# Side-chain replacements in a minibinder against a phage envelope protein

The binder covers a surface built from a helix near the target's N-terminus, the strands beside it and an extended loop. Leucines and alanines line the helix, with a histidine among them, while a glutamate and two lysines add charge to the site. The target is a phage envelope protein from bacteria, possibly a single domain of it.

Target sequence: MFTLEQLAAAHAKVKTGQDFPRYVQEIKGLGLAYYDFFVTDGHSEYVARSGEMIAAPAKYASKTIAAEPKAEALRHTIAIHQQGQTDFMTFCQQAADAGVRYWRTDAVNLACIYVDMAGNEMVNEPIPDAAGYEAL

Starting minibinder, 77 residues: SAEERMEAALDRIFDILAPHMEEEQRAIARKLYAEKDYEELLLFFFEFAAFQGKPTDEEADELDEFLPEFLEAYPER

A model of the two together, with the target as the first chain:
């Protein structure tokens, strides 16, 4: 069973977006099934395969999530963020403007799934398999 | 005490990370500290460090030095 300290240590090892596949493999090794990041206030919910959950606190004041999902705008938002053109707070605002309610990082299926206000999937983005990566 | 060590470590992490935060993130961190939600504050800090701006190489090295201290400062019940 993972602890809050183990989760924090995994986060601390992420220095760039290139570390993300390694990070996903590390949290999978801790027993995590997925986590959801809620765009409205930036709180997160980390859910273990055992069913246990850790909630992380809100990270910003409430944002309005667009009622109309804009998947093409979201794909652009993701692409420029992965290219390093936007910081985290800008990415979160752009995701809100595109209608993202939350995104799920699924450690079992290796996908990042963006979900709108109606509960429908907007974008499903595969997370690269970190073959040969050693978990620490 | 363990609490005093945790508070000192969180103070230092805040000093390192706060210049990279917006004021609203700093306010959230201060509220968590005041409410003694230290485990939540630790996760808050490292979630932001992982996905927010980039500290200098020196600041990143200092954060790495504090990680074992944070793990030891969390008492196990």
């Amino acid at each position: 069973m993972f602890t809050l300290e183990q989760l924090a240590a995994a986060h601390a090892k992420v220095k760039t977006g290139q570390d993300f596949p390694r990070y996903v493999q590390e949290i999978k090794g801790l027993g995590l099934a997925y986590y959801d990041f809620f765009v409205t206030d930036g709180h997160s919910e980390y859910v273990a395969r055992s069913g246990e959950m850790i909630a992380a606190p809100a990270k910003y004041a409430s944002k309005t999530i667009a009622a109309e999902p804009k998947a093409e705008a979201l794909r652009h938002t993701i692409a420029i963020h992965q290219q390093g053109q936007t910081d985290f707070m800008t990415f979160c605002q752009q995701a809100a403007d595109a209608g993202v309610r939350y995104w799920r990082t699924d450690a079992v299926n290796l996908a990042c799934i963006y979900v709108d206000m109606a509960g429908n999937e907007m974008v499903n983005e595969p997370i690269p398999d970190a073959a040969g990566y050693e978990a620490l | 005490s363990a609490e005093e060590r945790m508070e000192a470590a969180l103070d230092r992490i805040f000093d390192i990370l706060a210049p990279h935060m917006e004021e609203e993130q700093r306010a959230i961190a201060r509220k968590l500290y005041a409410e003694k939600d230290y485990e939540e504050l630790l996760l808050f800090f490292f979630e932001f460090a992982a996905f927010q701006g980039k500290p200098t190489d020196e600041e990143a090295d200092e954060l790495d030095e504090f990680l074992p201290e944070f793990l030891e400062a969390y008492p196990e019940r």

Binder helix 3 lies across target L4, L7, A8, H11 and A12. Helix 2 meets the target loop from P57 to A61, and helix 4 reaches target E5, A9 and K15. All structures and effects on binding are computed predictions, not measurements. Each trial modifies the parent, meaning the best design so far, and is compared with it.

## Trial 1: E22->V

E22->V is predicted to render the binder neither more nor less potent at binding the target. Glutamate and valine both merely graze target M89 from a binder loop, so there appears to be little to gain or lose. The starting design remains the parent.

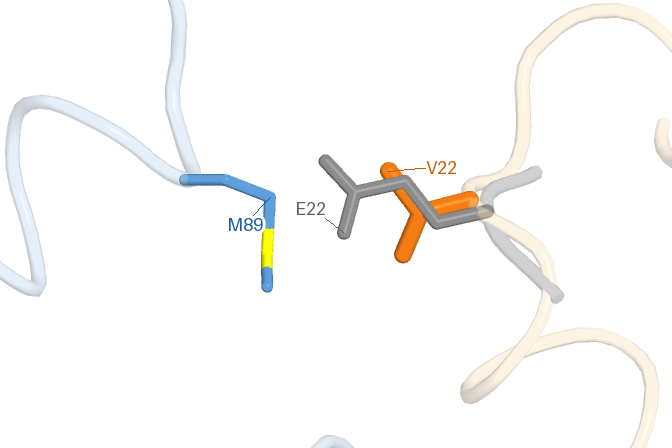
E22->V near target M89, with the old side chain in gray, the new one in orange and target residues in blue. The close-ups each come from a single predicted structure, whose polar contacts are dashed; the text follows the consensus of the predictions, so the two can differ.

## Trial 2: E40->H + A60->H

The E40->H + A60->H variant's predicted affinity rises far above the parent's. On helix 3, binder H40 keeps the glutamate's contact with target P57, adds target L4 and hydrogen-bonds to the backbone of target A55. On helix 4, binder H60 rests against target K15, which alanine scarcely reaches. Both histidines plausibly improve the fit, although this trial cannot separate their contributions. Both are carried forward.

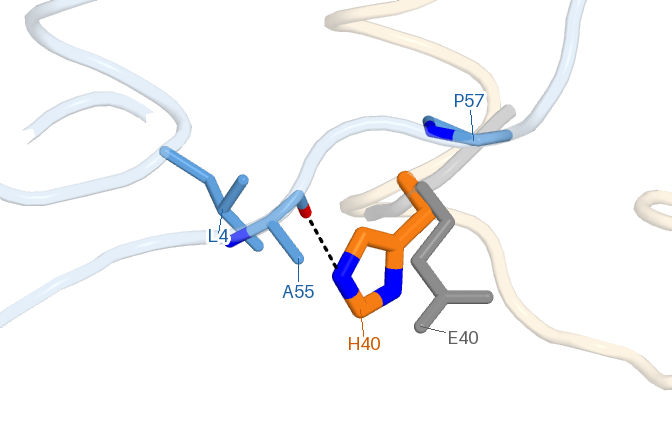
E40->H with target L4, A55 and P57.

## Trial 3: F51->D + H60->D

Consider F51->D + H60->D. Relative to the parent, the computed affinity is lowered. Binder F51, on helix 3, sits among target H11, V14, F20 and Y23, whereas aspartate leaves this largely aromatic patch and touches target F88. Binder D60 gains a salt bridge to target K15, apparently too little to repay the lost packing. The parent is kept.

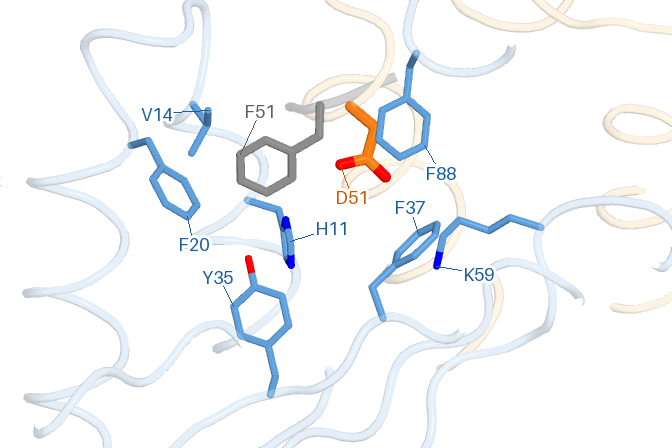
F51->D with target residues including H11, V14, F20 and F88.

## Trial 4: L42->E + L43->F

With L42->E + L43->F in place, the binder is predicted to underperform the parent. On helix 3, binder L42 touches target E5 and A8, while a glutamate there brings like charge near E5. Binder F43 adds target A8, H11 and Y46 to the leucine's contacts, but binder H40 loses its hydrogen bond. Repulsion, crowding or both may be responsible, and neither replacement is retained.

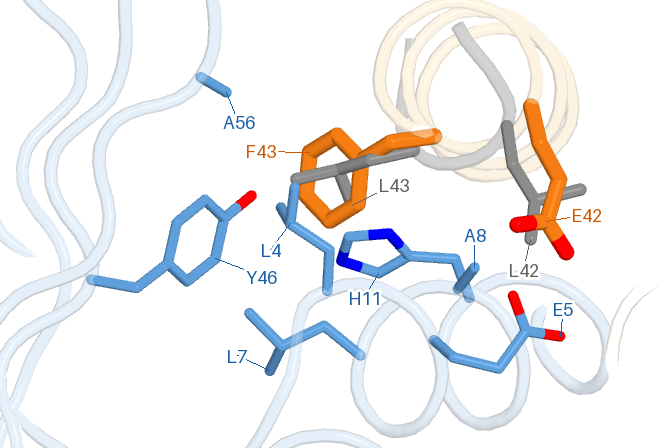
L42->E + L43->F with target L4, E5, L7, A8, H11, Y46 and A56.

## Trial 5: I28->K + E39->F

Binding is modelled for I28->K + E39->F, which hurts it severely. In the parent, binder I28 on helix 2 lies against target K59, and binder E39 on helix 3 against target L4 and E5. The variant cannot be placed reliably on the target, so repulsion between the two lysines is only a conjecture. The parent stands.

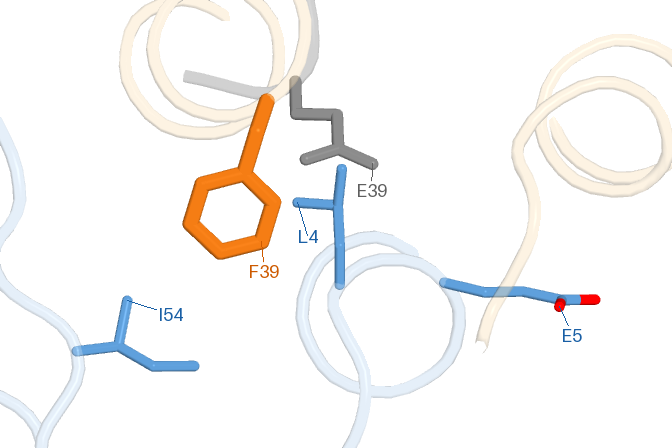
E39->F with target L4, E5 and I54.

## Trial 6: L43->V + D64->L

L43->V + D64->L renders the binder much less potent in the prediction. Binder L43 reaches target L4, L7 and A56, but the shorter valine reaches only L4. On helix 4, binder position 64 trades a salt bridge to target K15 for contact with target A12. Either loss could matter, and the pair is dropped.

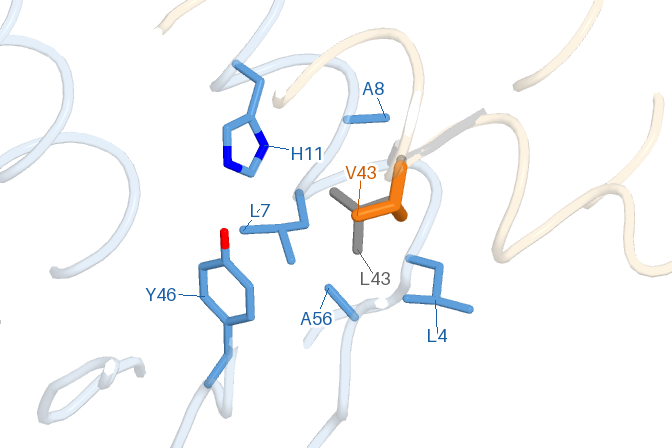
L43->V with target L4, L7, A8, H11, Y46 and A56.

## Trial 7: F46->D + H60->Y

The F46->D + H60->Y variant's expected affinity sinks far below the parent's. Binder F46, on helix 3, covers target A8 and A12. Aspartate hydrogen-bonds to target H11 but leaves A12 and puts a charge on a nonpolar surface, where shedding water is probably costly. Binder Y60 touches target K15 as histidine does, though its share in the result is unknown. The parent is unchanged.

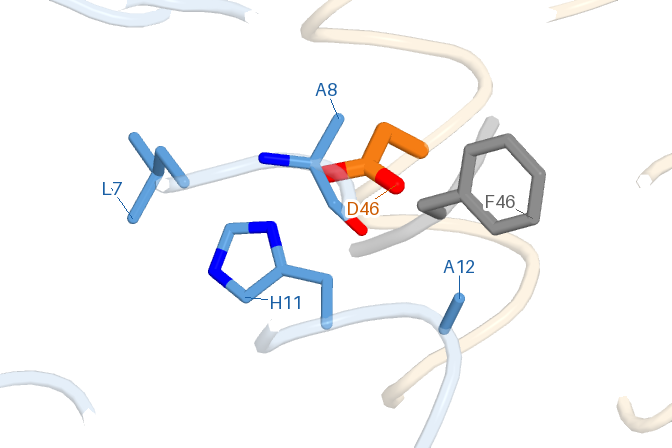
F46->D with target L7, A8, H11 and A12.

## Trial 8: E47->I + A50->W

Consider E47->I + A50->W. Predicted affinity is sharply lowered relative to the parent. On helix 3, binder E47 forms a hydrogen bond to target Y46 and a salt bridge to target K59, neither of which isoleucine can supply. Binder A50 fits against target H11 and V14, where tryptophan may lack room. These inferences rest on the parent, since the variant has no dependable bound arrangement. It is set aside.

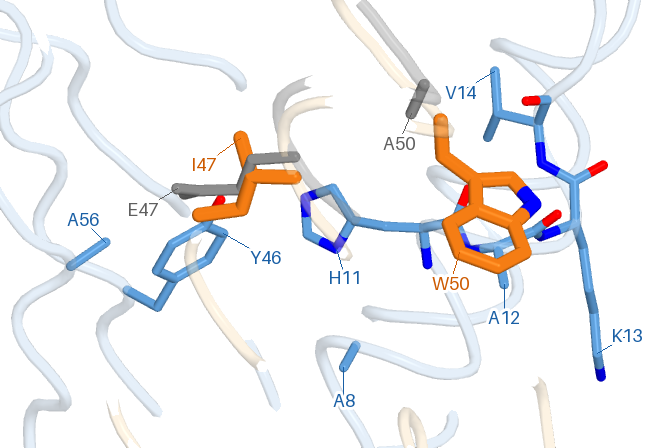
E47->I + A50->W laid onto the parent's pose, with target residues including H11, V14 and Y46.

## Trial 9: F46->M

With F46->M in place, the binder outperforms the parent in predicted binding. Methionine covers the same target residues as phenylalanine, A8 and A12. Elsewhere, binder Y74 gains a hydrogen bond to target E5, while binder E39 and L42 lose their packing against E5 and binder L67 leaves target A9. These shifts offer no clear explanation, but a flexible nonpolar chain may settle over the alanines more easily than a rigid ring. M46 joins the parent.

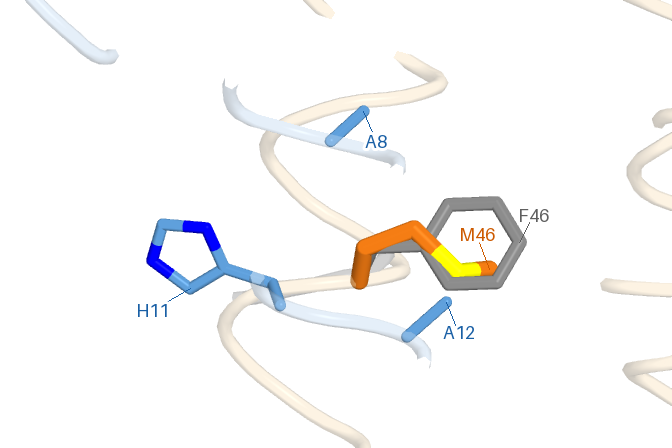
F46->M with target A8, H11 and A12.

## Trial 10: E22->G + Y74->R

Binding is computed for E22->G + Y74->R, which neither helps nor hurts it. Both positions lie in binder loops. Glycine gives up contact with target M89 but removes a like charge near target D87, and arginine exchanges the tyrosine's hydrogen bond to target E5 for a salt bridge. The trades may be minor or may cancel. The parent is retained.

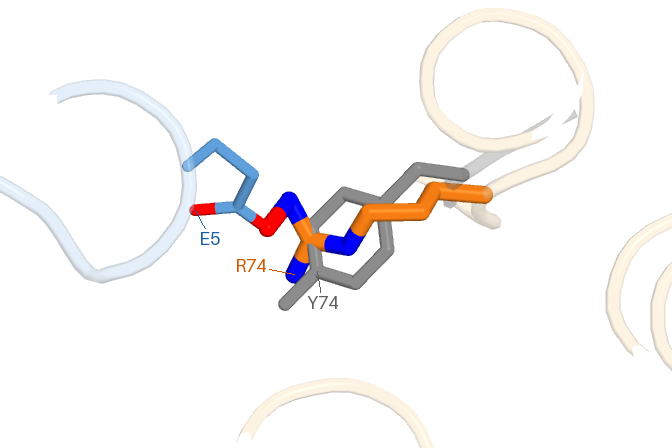
Y74->R with target E5.

## Trial 11: E76->N

E76->N leaves the binder's predicted potency about where it is. Neither side chain makes a lasting contact with the target from this loop near the binder's C-terminus, which is consistent with the result. The replacement is not adopted.

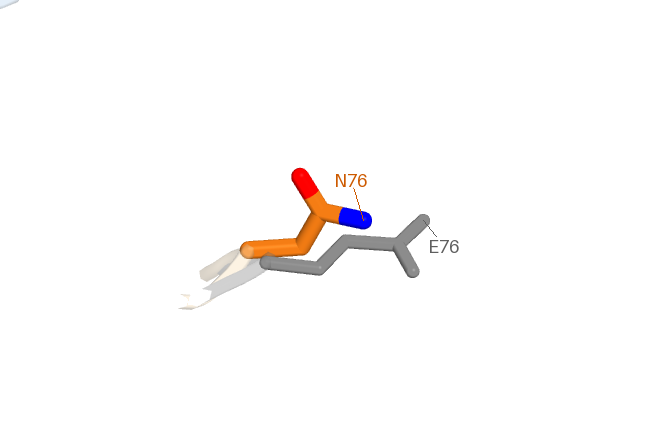
E76->N, with no target residue near enough to be shown.

## Trial 12: H60->A

The H60->A variant's modelled affinity sinks below the parent's. Restoring the starting alanine removes this position's contact with target K15, and binder F51 also loses target V14. Because the replacement is made alone, it indicates that the histidine contributes in its own right, probably by reaching the lysine. H60 stays.

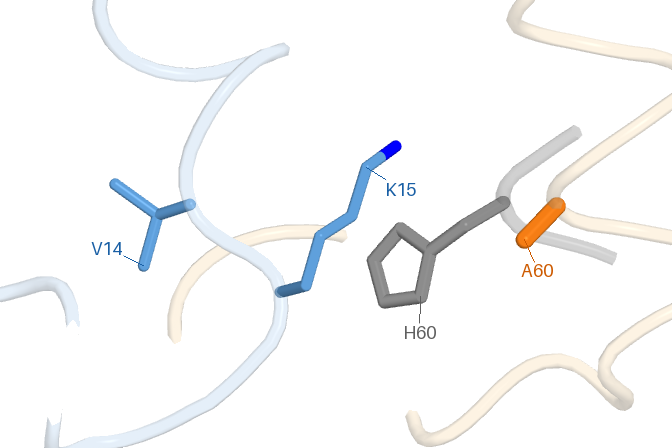
H60->A with target V14 and K15.

## Trial 13: E39->F + L42->F

Consider E39->F + L42->F. Relative to the parent, the expected affinity is lowered. Binder F39 removes a like charge near target E5 and adds target I54, while binder F42 adds target L4. However, binder H40, L43 and M46 lose target L4, L7 and A12, respectively. The two rings seem to gain their contacts at their neighbours' expense, and the parent is kept.

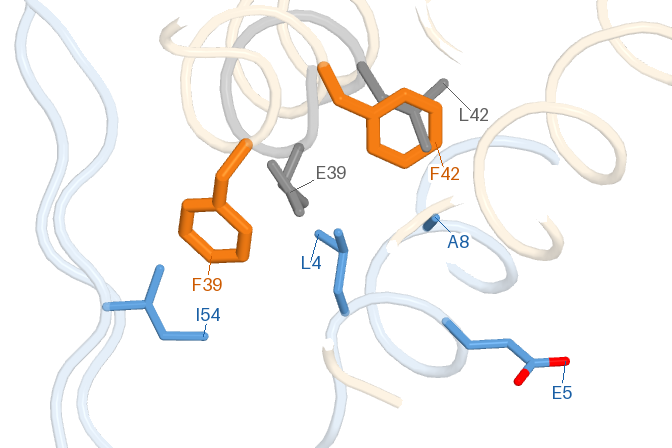
E39->F + L42->F with target L4, E5, A8 and I54.

## Trial 14: L32->Y + F51->L

With L32->Y + F51->L in place, the binder is predicted to underperform the parent by a wide margin. On helix 2, binder Y32 touches target P57 just as leucine does. Binder L51, however, leaves target H11, V14, F20 and Y23 for K59 and F88. Aspartate also vacates that patch in trial 3, suggesting that it suits an aromatic ring, although neither trial isolates position 51. Both replacements are discarded.

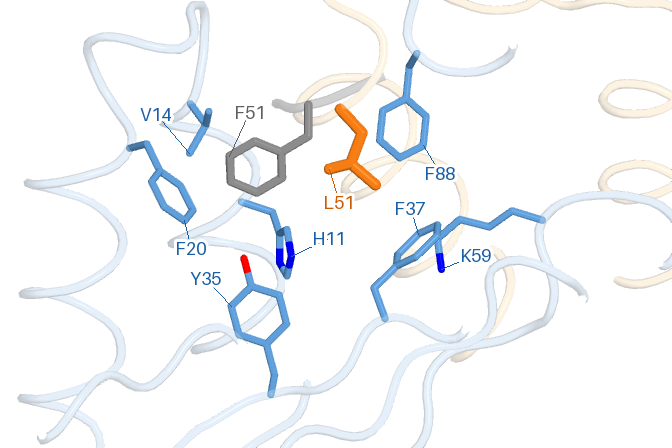
F51->L with target residues including H11, V14, F20, K59 and F88.

## Trial 15: A50->M

Binding is modelled for A50->M, which hurts it greatly. Methionine keeps the alanine's contacts with target H11 and V14 and extends to target Y23. Meanwhile, binder F51 loses target H11, V14 and F20 and meets target F37. The longer side chain appears to displace the adjacent ring, so alanine may be valuable for the room it leaves. A50 is retained.

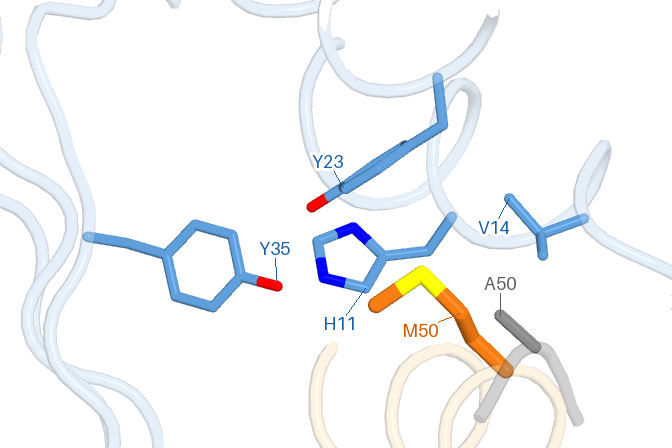
A50->M with target H11, V14, Y23 and Y35.

## Trial 16: L43->V

L43->V is predicted to render the binder far less potent. As in trial 6, valine holds target L4 but loses L7 and A56, and here no second replacement shares the responsibility. Valine is only one carbon smaller than leucine, yet it branches closer to the backbone and seems unable to fill this nonpolar space. The parent keeps L43.

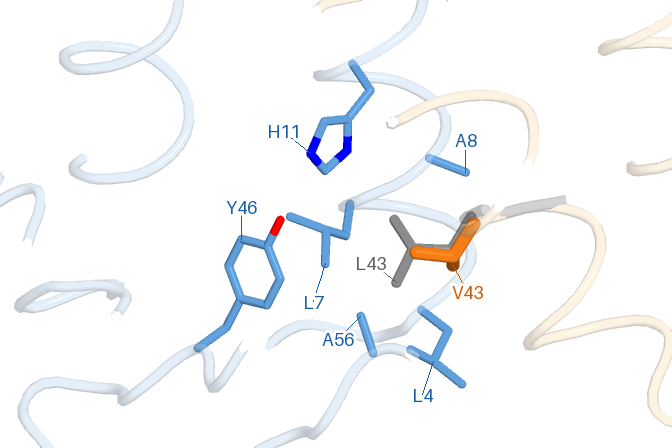
L43->V among target L4, L7, A8, H11, Y46 and A56.

## Trial 17: I28->E + Q52->Y

The I28->E + Q52->Y variant's computed affinity falls far below the parent's. Binder E28 loses the isoleucine's packing against target K59 and, despite its opposite charge, forms no salt bridge, only brushing target P57 and A58. On helix 3, binder Y52 adds target F37 to the glutamine's contacts with K59 and F88. Binder L71 and Y74 also lose interactions with target E5. Lost packing is a plausible cause, but the tyrosine's bulk cannot be excluded. The parent stands.

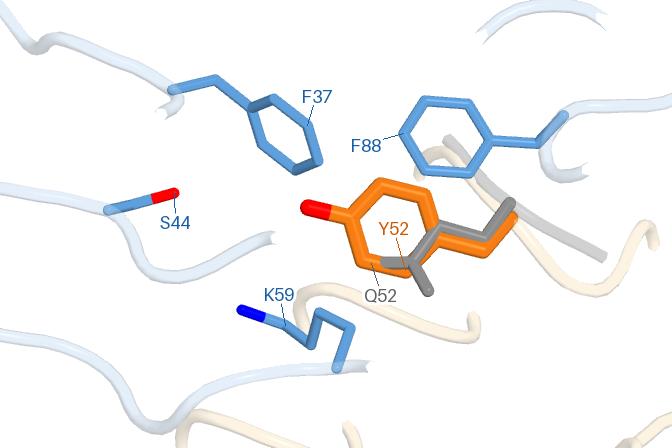
Q52->Y with target F37, S44, K59 and F88.

## Trial 18: D64->Y

Consider D64->Y. Predicted affinity is lowered relative to the parent. Tyrosine lies against target A12 and K13 but forfeits the salt bridge to target K15, and binder Y74 loses its hydrogen bond. Binder D61 pairs with the lysine instead, apparently without making up the difference. Together with trial 6, this suggests that charge serves position 64 better than added packing. D64 stays.

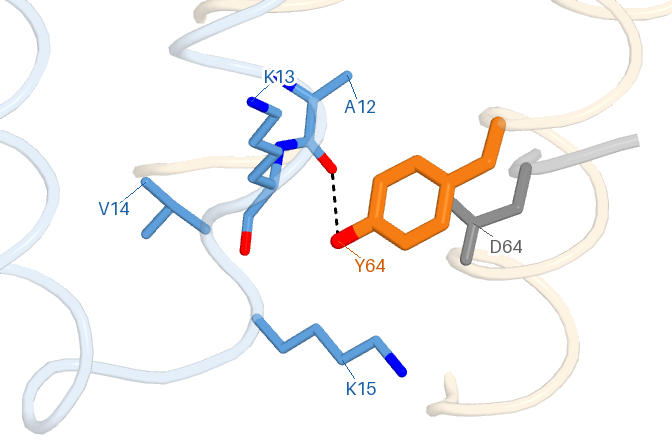
D64->Y with target A12, K13, V14 and K15.

## Trial 19: L71->F + Y74->D

With L71->F + Y74->D in place, the binder is expected to outperform the parent. On helix 4, binder L71 touches only target E5, whereas phenylalanine spreads over E5, A8, A9 and A12. Binder D74 gives up the tyrosine's packing and hydrogen bond with target E5. Broader coverage of the alanines is the likelier source of the gain, though the pair is not separated. Both are carried forward.

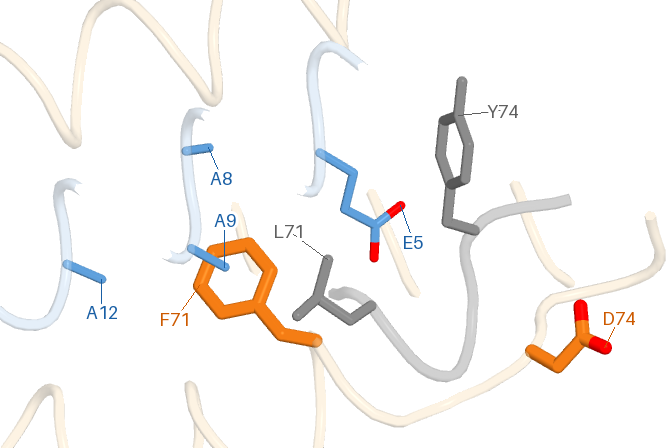
L71->F + Y74->D with target E5, A8, A9 and A12.

## The resulting design and what the target favors

The best design overall carries E40->H + F46->M + A60->H + L71->F + Y74->D. Its predicted binding ranks far above that of the start, and its interface is modelled with confidence.

Final sequence: SAEERMEAALDRIFDILAPHMEEEQRAIARKLYAEKDYEHLLLFFMEFAAFQGKPTDEEHDELDEFLPEFFEADPER

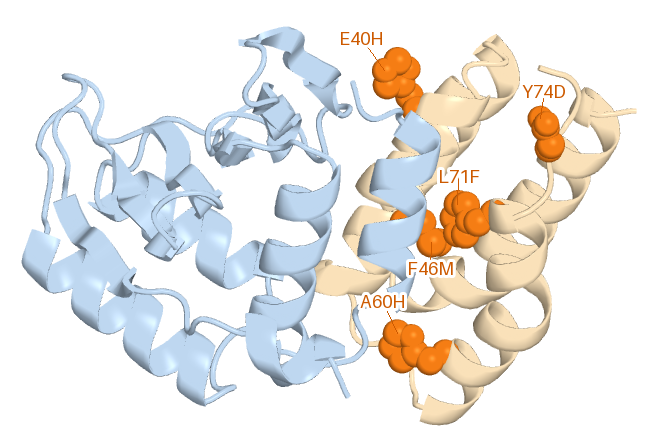
The final complex, with the target in pale blue, the binder in pale orange and side chains that differ from the start as orange spheres.

The predictions favor a closely fitted binder helix 3 at the center of the interface. Single replacements support leucine at 43 to reach target L7 and A56, methionine at 46 over target A8 and A12, and a small alanine at 50. Paired replacements, which are less conclusive, point to histidine at 40 beside the backbone of target A55, glutamate at 47 for target Y46 and K59, and phenylalanine at 51 in the patch around target F20.

On the flanks, the predictions favor binder H60 and D64 around target K15, one supplying packing and the other opposite charge. With less certainty, they favor an aromatic ring at binder position 71 over the target's alanines and isoleucine at 28 against target K59. Binder loop positions 22, 74 and 76 appear tolerant of the replacements tried.

The same predictions argue against shortening binder position 43, enlarging 50 or removing the charge at 64. They also caution against acidic side chains at binder positions 42, 46 and 51, and against rings at both 39 and 42. On this surface, a larger side chain seems to help only where it covers more of the target without dislodging its neighbours.